# Side-chain swaps in an antibody Fv against a Methanosarcinales transcriptional regulator

The target is a transcriptional regulator from Methanosarcinales, or possibly one domain of it.

Target sequence: MLSDLKIDKEVDLKGNICPYNFVLAKQALHELSKGDVLKLVVDDPLAVTEVPRGMEADGHKIMSVKQINKTDWEIVIQKKE

Starting antibody Fv, heavy and light variable domains: VH: QVQLVQSGAEVKKPGSSVKVSCKASGGNFSTDGIIWVRQAPGQGLEWMGRIIRLFDFINYAQKFQGRVTITADKSTTTAYMELSSLRSEDTAVYYCAREPRVDKAGSIADWGQGTLVTVSS VL: DIQMTQSPSTLSASVGDRVTITCRASQSSSKYRAWYQQKPGKAPKLLIYKASNLQSGVPSRFSGSGSGTEFTLTISSLQPDDFATYYCQQYDSYIITFGQGTKLEIK

Predicted starting complex, target first:
């Protein structure tokens, strides 16, 4: 199912610490249309829990959270309607 | 090169409020944080809070929660810190500083010159 | 809040000495540790970031090391310009905490 998902924007957030990961992810979503899909790459372990929680609190859908190598994670978010 | 210029020294009475300004130039003002740190005479450094201009995202240190208000003005690239219900122990130099989000993340890069606030009757 | 304990509070030393200042944190999970130098009437100056990285323009006689709950600032050969107060700092889950400071005085 995720292999069929169209990513409307991809943002590399490696090197950022929280809360900056969440703030920059909000900015990226703000620039998208309702229902659009954002893919993030993060390397702060705190972001793996804090970004999804913050985005769900804002009403967005977390499509996946996936570790892609030893230090990095991918987070896929669909902007709320 | 980031430059932070703060408002001048103030003398205040107990129970009043003070609002210190911090005008930023250079750097990425919208995505880096502006933090506030104070230092009482002969004492150490205390972090008070942070604002990130993007979405006016704010965190306060627990000690100052309820007495401090941090704001920013996009049109003038100026951050403000207001401390209410002043007491004599609030006498300190108040610094604003830039908190970088990536390069040297977790540190405090550029500091304003400081603003002395004296609280006395 | 995270507690940061610096030792010693005051250090007397001579030009040419090797000096070490130690900071101990109540939590061990953060790698975001910094050291600052402050002279009277001036704002703090960043020396070390991310525990061991030297800030641009800072002399190589300064170094940072350590992990877990304990980290150190070392000055390998003390110079006259190094007499100042030094602060450690930790960044953890967006909270900034400073040590109480170490005053480095000429002996």
């Amino acid at each position: 199912m995720l292999s069929d998902l169209k990513i409307d924007k991809e943002v590399d957030l490696k090197g950022n610490i929280c809360p900056y990961n969440f703030v920059l992810a909000k900015q990226a979503l703000h620039e998208l249309s309702k229902g659009d899909v954002l893919k993030l790459v993060v390397d702060d372990p705190l972001a793996v829990t804090e970004v999804p929680r913050g985005m769900e609190a804002d009403g967005h859908k977390i499509m996946s959270v996936k570790q892609i190598n030893k230090t990095d994670w991918e987070i896929v978010i669909q902007k709320k309607e | 090169q980031v430059q932070l210029v703060q408002s001048g020294a103030e003398v205040k009475k107990p129970g009043s409020s003070v609002k210190v300004s911090c005008k930023a130039s250079g750097g990425n003002f919208s995505t880096d944080g502006i933090i506030w740190v104070r230092q009482a005479p002969g004492q150490g450094l205390e972090w008070m809070g942070r604002i990130i201009r993007l979405f006016d995202f704010i965190n306060y240190a627990q000690k100052f929660q309820g007495r401090v208000t941090i704001t920013a003005d996009k049109s003038t690239t100026t951050a403000y810190m207001e401390l209410s219900s002043l007491r004599s122990e609030d006498t300190a130099v108040y610094y604003c500083a830039r908190e970088p989000r990536v390069d040297k993340a977790g540190s405090i890069a550029d500091w304003g010159q400081g603003t002395l606030v004296t609280v006395s009757s | 809040d995270i507690q940061m304990t610096q030792s010693p509070s005051t250090l007397s030393a001579s030009v040419g000495d090797r000096v070490t200042i130690t900071c101990r944190a109540s939590q061990s999970s953060s790698k975001y540790r910094a050291w600052y130098q402050q002279k009277p009437g001036k704002a703090p100056k960043l020396l070390i970031y991310k525990a061991s990285n030297l800030q641009s323009g800072v002399p190589s006689r300064f170094s940072g090391s350590g992990s877990g709950t304990e980290f150190t600032l070392t000055i390998s050969s003390l110079q006259p310009d190094d007499f100042a107060t030094y602060y450690c700092q930790q960044y953890d889950s967006y909270i900034i905490t400073f040590g109480q400071g170490t005053k480095l005085e000429i002996k």

The site includes a target loop, Gly15 to Pro19, and helical residues such as Tyr20, Phe22, Val23, Leu24, Lys26, Gln27 and Glu50. Numbering is sequential along each chain, and binder residues are marked heavy or light. Every structure and every effect on binding is a computational prediction, not a measurement. Each variant is built on and compared with the baseline, the best design so far.

## Heavy p.Asn59Ala/light p.Tyr32Asn

This pair is predicted to weaken binding greatly relative to the starting design. Heavy Asn59 in CDR-H2 only grazes target Pro19, while light Tyr32 in CDR-L1 rests against target Ile17. The variant has no reliable modelled placement. Losing aromatic cover for Ile17 is a plausible cause, but the two effects cannot be separated.

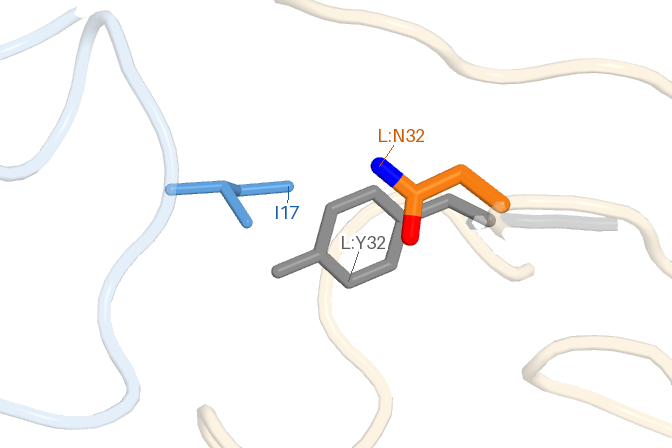
Light p.Tyr32Asn is overlaid on the earlier pose near target Ile17, with the old side chain gray, the new one orange and target residues blue. Here and below, any dashes link polar atoms that lie close in one sampled model; a bond that most other predictions lack is treated as absent in the text.

## Heavy p.Arg101Ser

Predicted binding for this variant is stronger, and it becomes the baseline. Heavy Arg101 in CDR-H3 hydrogen-bonds to target Asn16 and touches Tyr20 and Leu24. Serine keeps only the Tyr20 contact, and heavy Val102 also leaves target Asn16. These losses do not explain the gain.

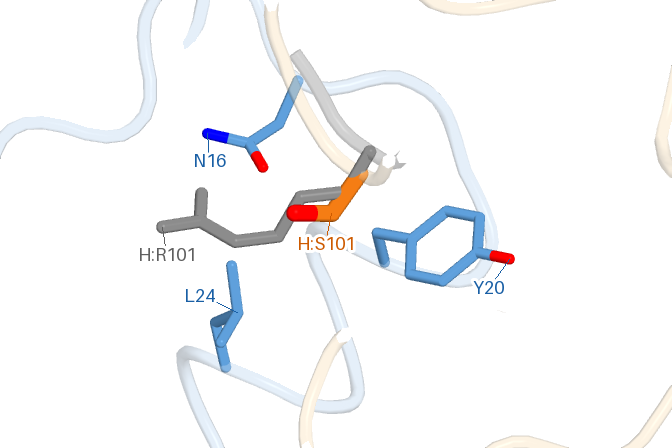
Heavy p.Arg101Ser is shown with target Asn16, Tyr20 and Leu24.

## Heavy p.Leu54Ser

With this swap, the complex is expected to be less stable. Heavy Leu54 in CDR-H2 lies against target Val23 and Gln27, which serine scarcely reaches. Heavy Phe55 also loses target His30, and heavy Phe57 loses target Phe22. A larger nonpolar side chain probably helps seat this loop on the helix.

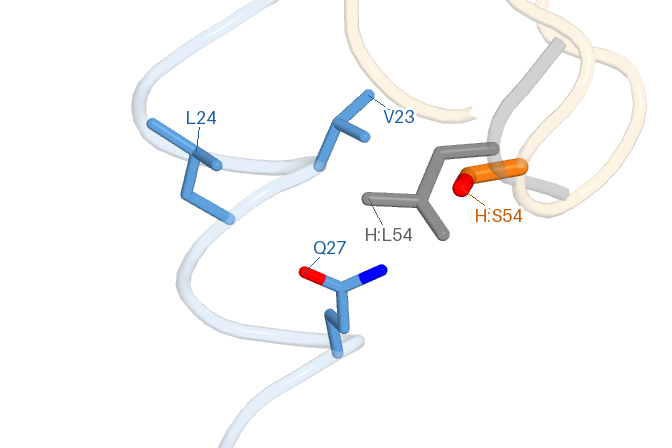
Heavy p.Leu54Ser is shown with target Val23, Leu24 and Gln27.

## Heavy p.Phe55Leu

The predicted effect on binding is about neutral, and the baseline stands. In CDR-H2, heavy Phe55 contacts target Lys26, Gln27 and His30, whereas leucine meets the hydrophobic Phe22 and Val23. Heavy Thr31 gains target Val23 and Gln27, and heavy Ile52 trades target Val23 for Pro19. Heavy Leu54 and Phe57 lose target Gln27 and Phe22, respectively, so gains and losses may cancel.

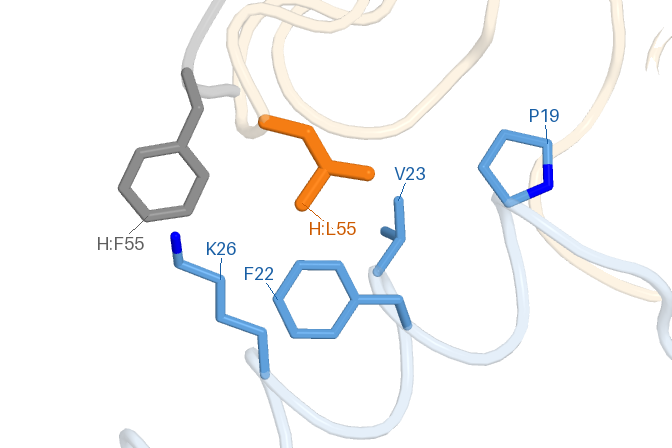
Heavy p.Phe55Leu is shown with target Pro19, Phe22, Val23 and Lys26, the old binder overlaid on the new pose.

## Heavy p.Val102Lys/light p.Tyr94His

Modelled binding is stronger with this pair, and both swaps enter the baseline. In CDR-H3, heavy Val102 touches target Gly15, and lysine extends this to Asn16. In CDR-L3, light His94 preserves the tyrosine's contacts with target Cys18 and Pro19 and its hydrogen bond to Glu50, while also packing against that glutamate. Heavy Ser101 gains a hydrogen bond to target Asn16 and a backbone-to-backbone bond with Ile17. Either swap, or both, may account for the improvement.

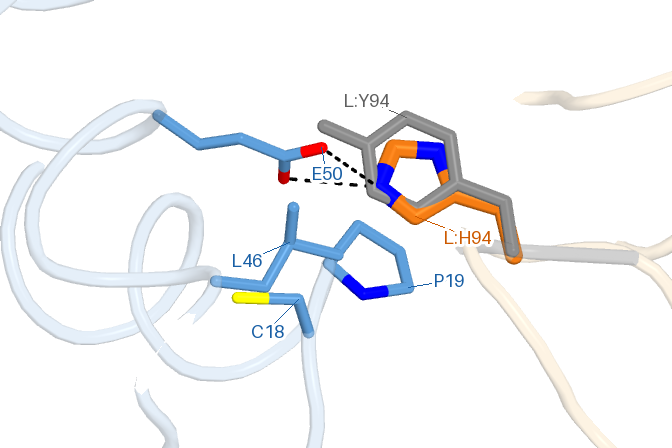
Light p.Tyr94His is shown with target Cys18, Pro19, Leu46 and Glu50.

## Heavy p.Leu54Asp/heavy p.Ala105Phe

These swaps are expected to destabilize the complex severely. Heavy Leu54 covers target Val23 and Gln27, and heavy Ala105 in CDR-H3 sits against target Ile17. No dependable pose emerges for the variant. Aspartate may put a charge on a nonpolar patch, and phenylalanine may crowd the target loop.

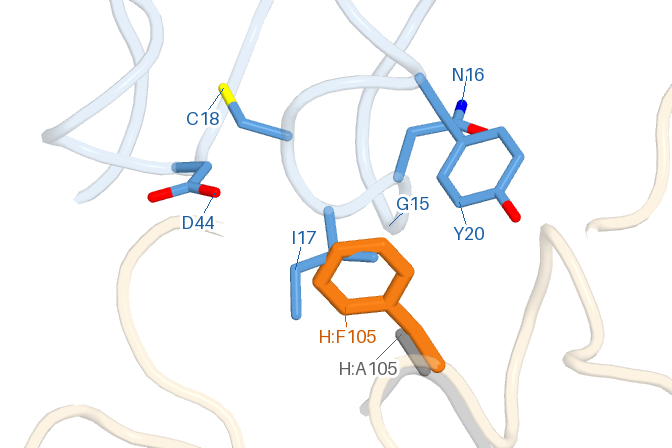
Heavy p.Ala105Phe is overlaid on the earlier pose near target Asn16, Ile17, Cys18 and Tyr20.

## Heavy p.Ser101Leu

Predicted binding is essentially unchanged, so serine stays. Leucine retains the contact with target Tyr20 but loses the hydrogen bonds to Asn16 and Ile17. Heavy Lys102 leaves target Gly15, and a backbone hydrogen bond between heavy Glu99 and target Tyr20 disappears. Those bonds seem dispensable here, and small size alone is unlikely to explain serine's earlier advantage over arginine.

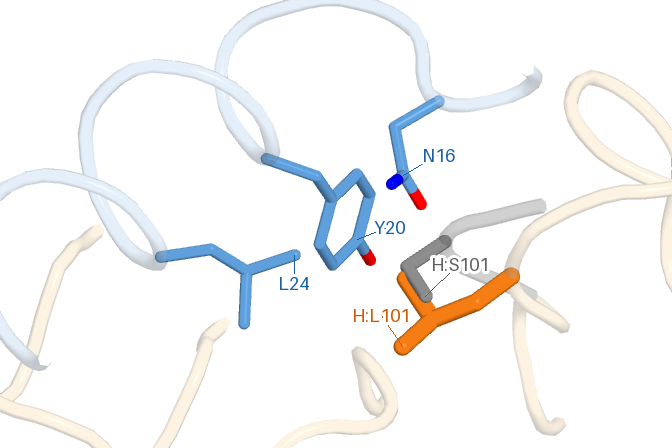
Heavy p.Ser101Leu is shown with target Asn16, Tyr20 and Leu24.

## Heavy p.Ile52Lys

Computed binding for this variant is far weaker than for the baseline. Heavy Ile52 in CDR-H2 nestles against target Tyr20 and Val23, whereas the lysine variant cannot be placed with confidence. A long, charged side chain probably fits poorly on this hydrophobic surface.

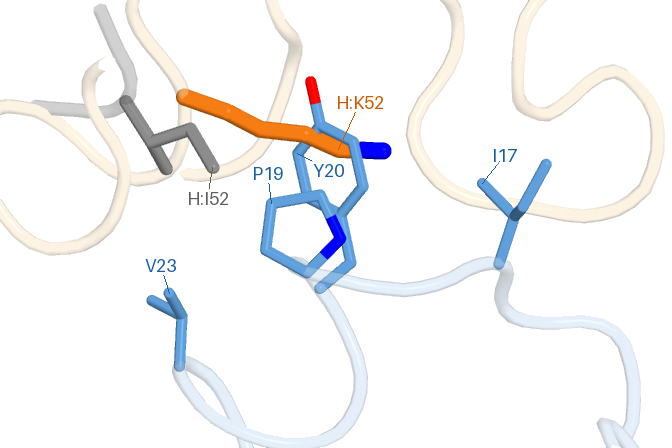
Heavy p.Ile52Lys is overlaid on the earlier pose near target Ile17, Pro19, Tyr20 and Val23.

## Light p.His94Pro

With proline here, the modelled complex is less stable. Light His94 touches target Cys18, Pro19 and Glu50 and hydrogen-bonds to the last, but proline makes no consistent contact. Light Ser93 picks up target Cys18, including a bond to its backbone, apparently without compensating. Proline cannot donate a hydrogen bond and may also reshape the loop.

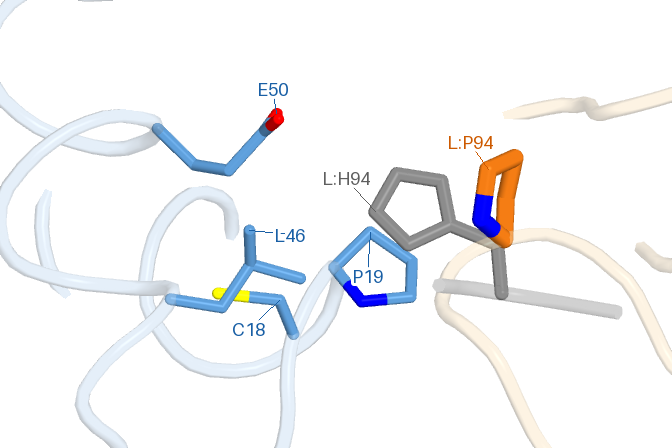
Light p.His94Pro is shown with target Cys18, Pro19, Leu46 and Glu50.

## Heavy p.Lys102Thr

This swap is predicted to weaken binding. Heavy Lys102 lies along target Gly15 and Asn16, while the shorter threonine only brushes Lys14, Gly15 and Asn16. Heavy Ser101 also loses its hydrogen bond to target Asn16. Length, charge or both may matter.

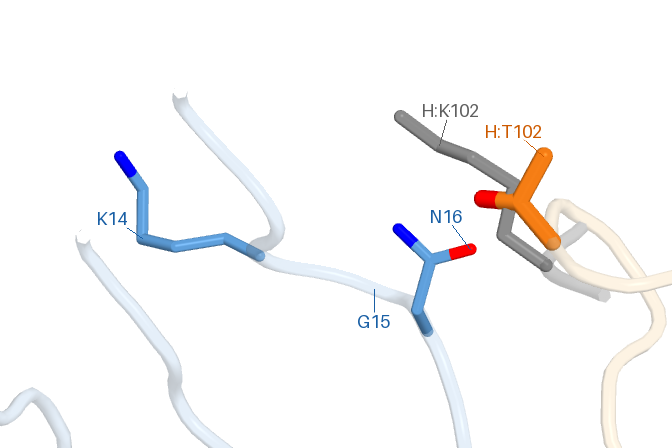
Heavy p.Lys102Thr is shown with target Lys14, Gly15 and Asn16.

## Heavy p.Lys102Ile

Binding for this variant is computed to fall below the baseline. Isoleucine keeps lysine's contacts with target Gly15 and Asn16, although heavy Ser101 again loses its bond to Asn16. Since heavy Leu101 lacks that bond at no evident cost, the contacts are an incomplete explanation. The position may prefer a flexible, basic side chain to a beta-branched one.

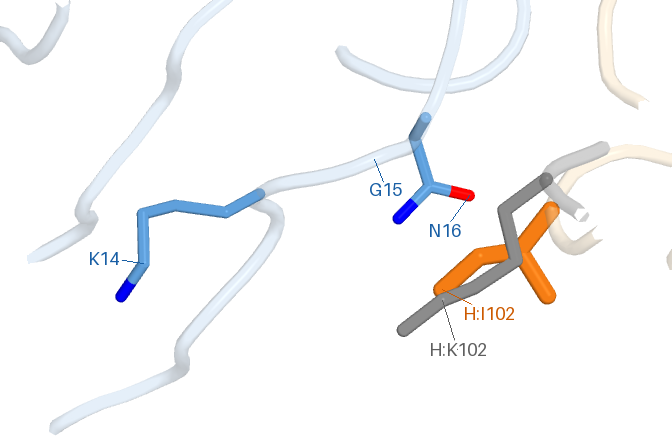
Heavy p.Lys102Ile is shown with target Lys14, Gly15 and Asn16.

## Heavy p.Phe55Ile

With this swap, the complex is expected to be more stable, and the variant becomes the baseline. Isoleucine exchanges phenylalanine's contacts with target Lys26, Gln27 and His30 for Phe22 and Val23. Heavy Thr31 moves from target Leu24 to Val23 and Gln27, heavy Ile52 gains target Pro19, and heavy Ile52 and Leu54 both leave target Val23. Leucine reaches the same hydrophobic pair without a gain, so isoleucine's shape may matter, although the two are tested on different baselines.

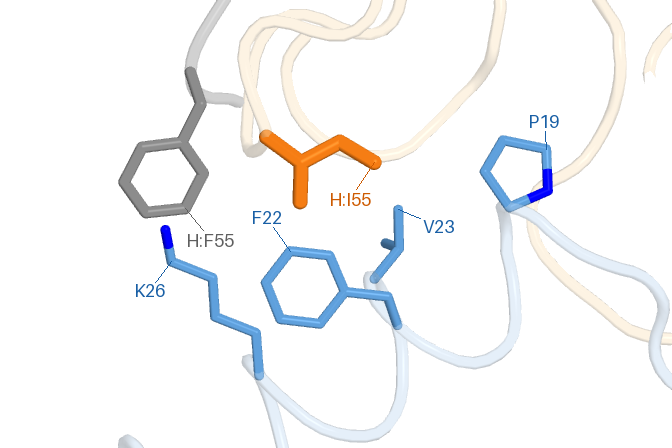
Heavy p.Phe55Ile is shown with target Pro19, Phe22, Val23 and Lys26, the old binder overlaid on the new pose.

## Heavy p.Leu54Asp/heavy p.Gly106Phe

This pair sharply weakens predicted binding. Heavy Leu54 now rests against target Lys26, and heavy Gly106 in CDR-H3 just reaches target Ile17. The variant's position on the target is uncertain. Aspartate could in principle pair with Lys26, but it removes nonpolar surface, and phenylalanine may not fit in glycine's place. Neither swap is tested alone.

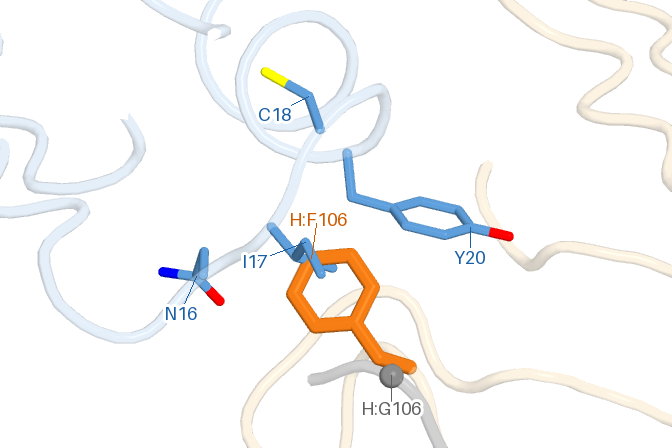
Heavy p.Gly106Phe is overlaid on the earlier pose near target Asn16, Ile17, Cys18 and Tyr20.

## Heavy p.Lys102Arg

Modelled binding is roughly level with the baseline, so lysine stays. Heavy Lys102 now contacts target Leu24, and arginine does the same. This is consistent with a preference for a long, basic side chain, although no salt bridge is seen.

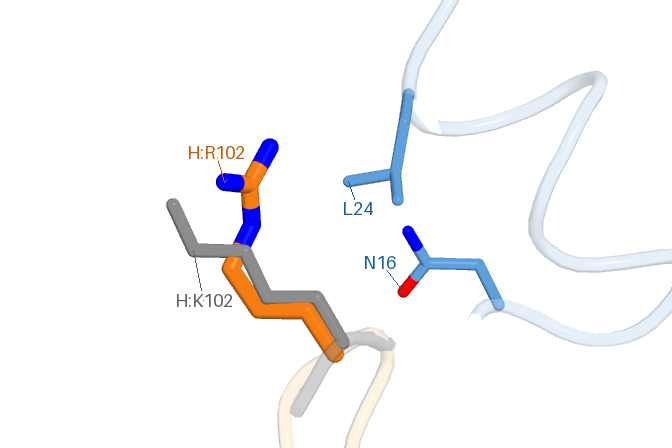
Heavy p.Lys102Arg is shown with target Asn16 and Leu24.

## Heavy p.Gly33Asp/light p.Tyr91Leu

With these swaps, the predicted complex is much less stable. The backbone of heavy Gly33 in CDR-H1 hydrogen-bonds to target Tyr20. Light Tyr91 in CDR-L3 leans on target Ile17 and bonds to the Cys18 backbone. The variant yields no trustworthy pose. Aspartate may crowd Tyr20 and leucine lacks a hydroxyl, so either could be responsible.

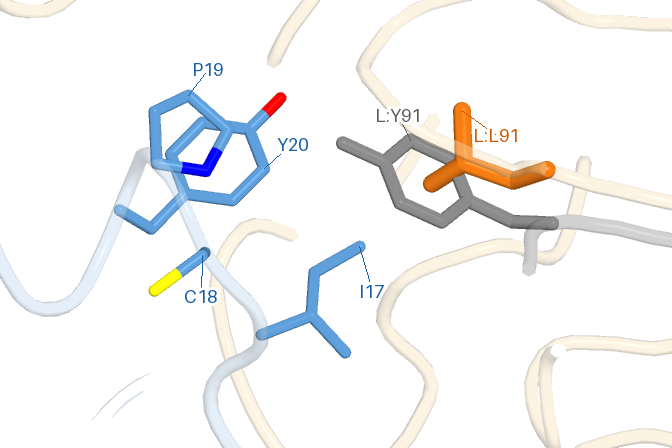
Light p.Tyr91Leu is overlaid on the earlier pose near target Ile17, Cys18, Pro19 and Tyr20.

## Heavy p.Ile52Met/light p.His94Trp

Predicted binding is greatly weakened by this pair. Heavy Ile52 contacts target Pro19 and Tyr20, while light His94 touches target Cys18 and Pro19 and hydrogen-bonds to Glu50. No clear binding mode remains. Flexible methionine or bulky tryptophan may disturb the fit around Pro19, but their contributions are unresolved.

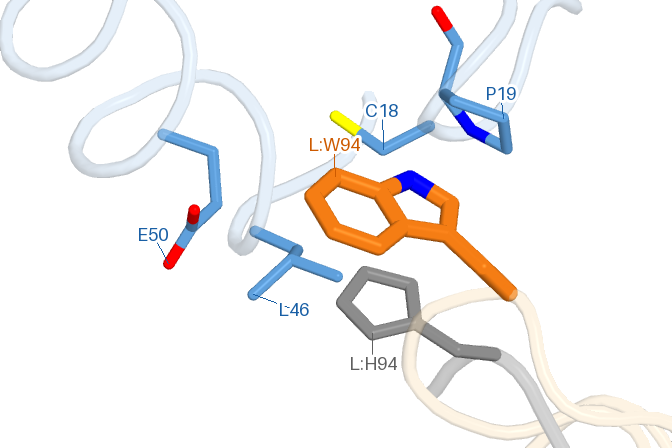
Light p.His94Trp is overlaid on the earlier pose near target Cys18, Pro19, Leu46 and Glu50.

## Final design and target preferences

The best design carries heavy p.Phe55Ile/p.Arg101Ser/p.Val102Lys and light p.Tyr94His. It is predicted to bind far better than the starting Fv, with a confidently modelled interface.

Final sequence: VH: QVQLVQSGAEVKKPGSSVKVSCKASGGNFSTDGIIWVRQAPGQGLEWMGRIIRLIDFINYAQKFQGRVTITADKSTTTAYMELSSLRSEDTAVYYCAREPSKDKAGSIADWGQGTLVTVSS VL: DIQMTQSPSTLSASVGDRVTITCRASQSSSKYRAWYQQKPGKAPKLLIYKASNLQSGVPSRFSGSGSGTEFTLTISSLQPDDFATYYCQQYDSHIITFGQGTKLEIK

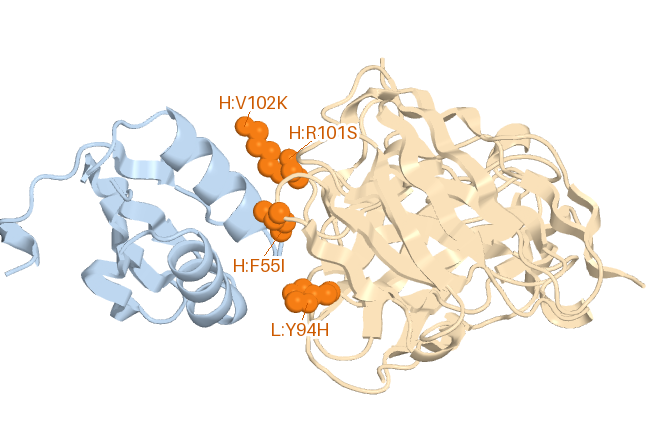
The final complex shows the target in pale blue, the binder in pale orange and the side chains that differ from the start as orange spheres.

Along the target helix, the predictions favor nonpolar side chains: heavy Ile52 against Pro19 and Tyr20, heavy Leu54 against Lys26, and heavy Ile55 against Phe22 and Val23. Target Tyr20 also hydrogen-bonds to heavy Glu99 and the heavy Gly33 backbone. Nearby, heavy position 101 accepts serine or leucine, and heavy position 102 does best with lysine or arginine.

At the target loop, the favored design surrounds Ile17 with light Tyr32, light Tyr91 and the small heavy Ala105. Light Tyr91 and Lys50 bond to the backbone of target Cys18 and Gly15, respectively. Light position 94 appears to need a hydrogen-bond donor, such as histidine, for target Glu50.

The predictions disfavor lysine at heavy 52, serine at heavy 54, arginine at heavy 101, threonine or isoleucine at heavy 102, and proline at light 94. Aspartate at heavy 33 or 54, phenylalanine at heavy 105 or 106, methionine at heavy 52, tryptophan at light 94, alanine at heavy 59 and loss of light Tyr32 or Tyr91 also warrant caution, although that evidence comes only from paired swaps.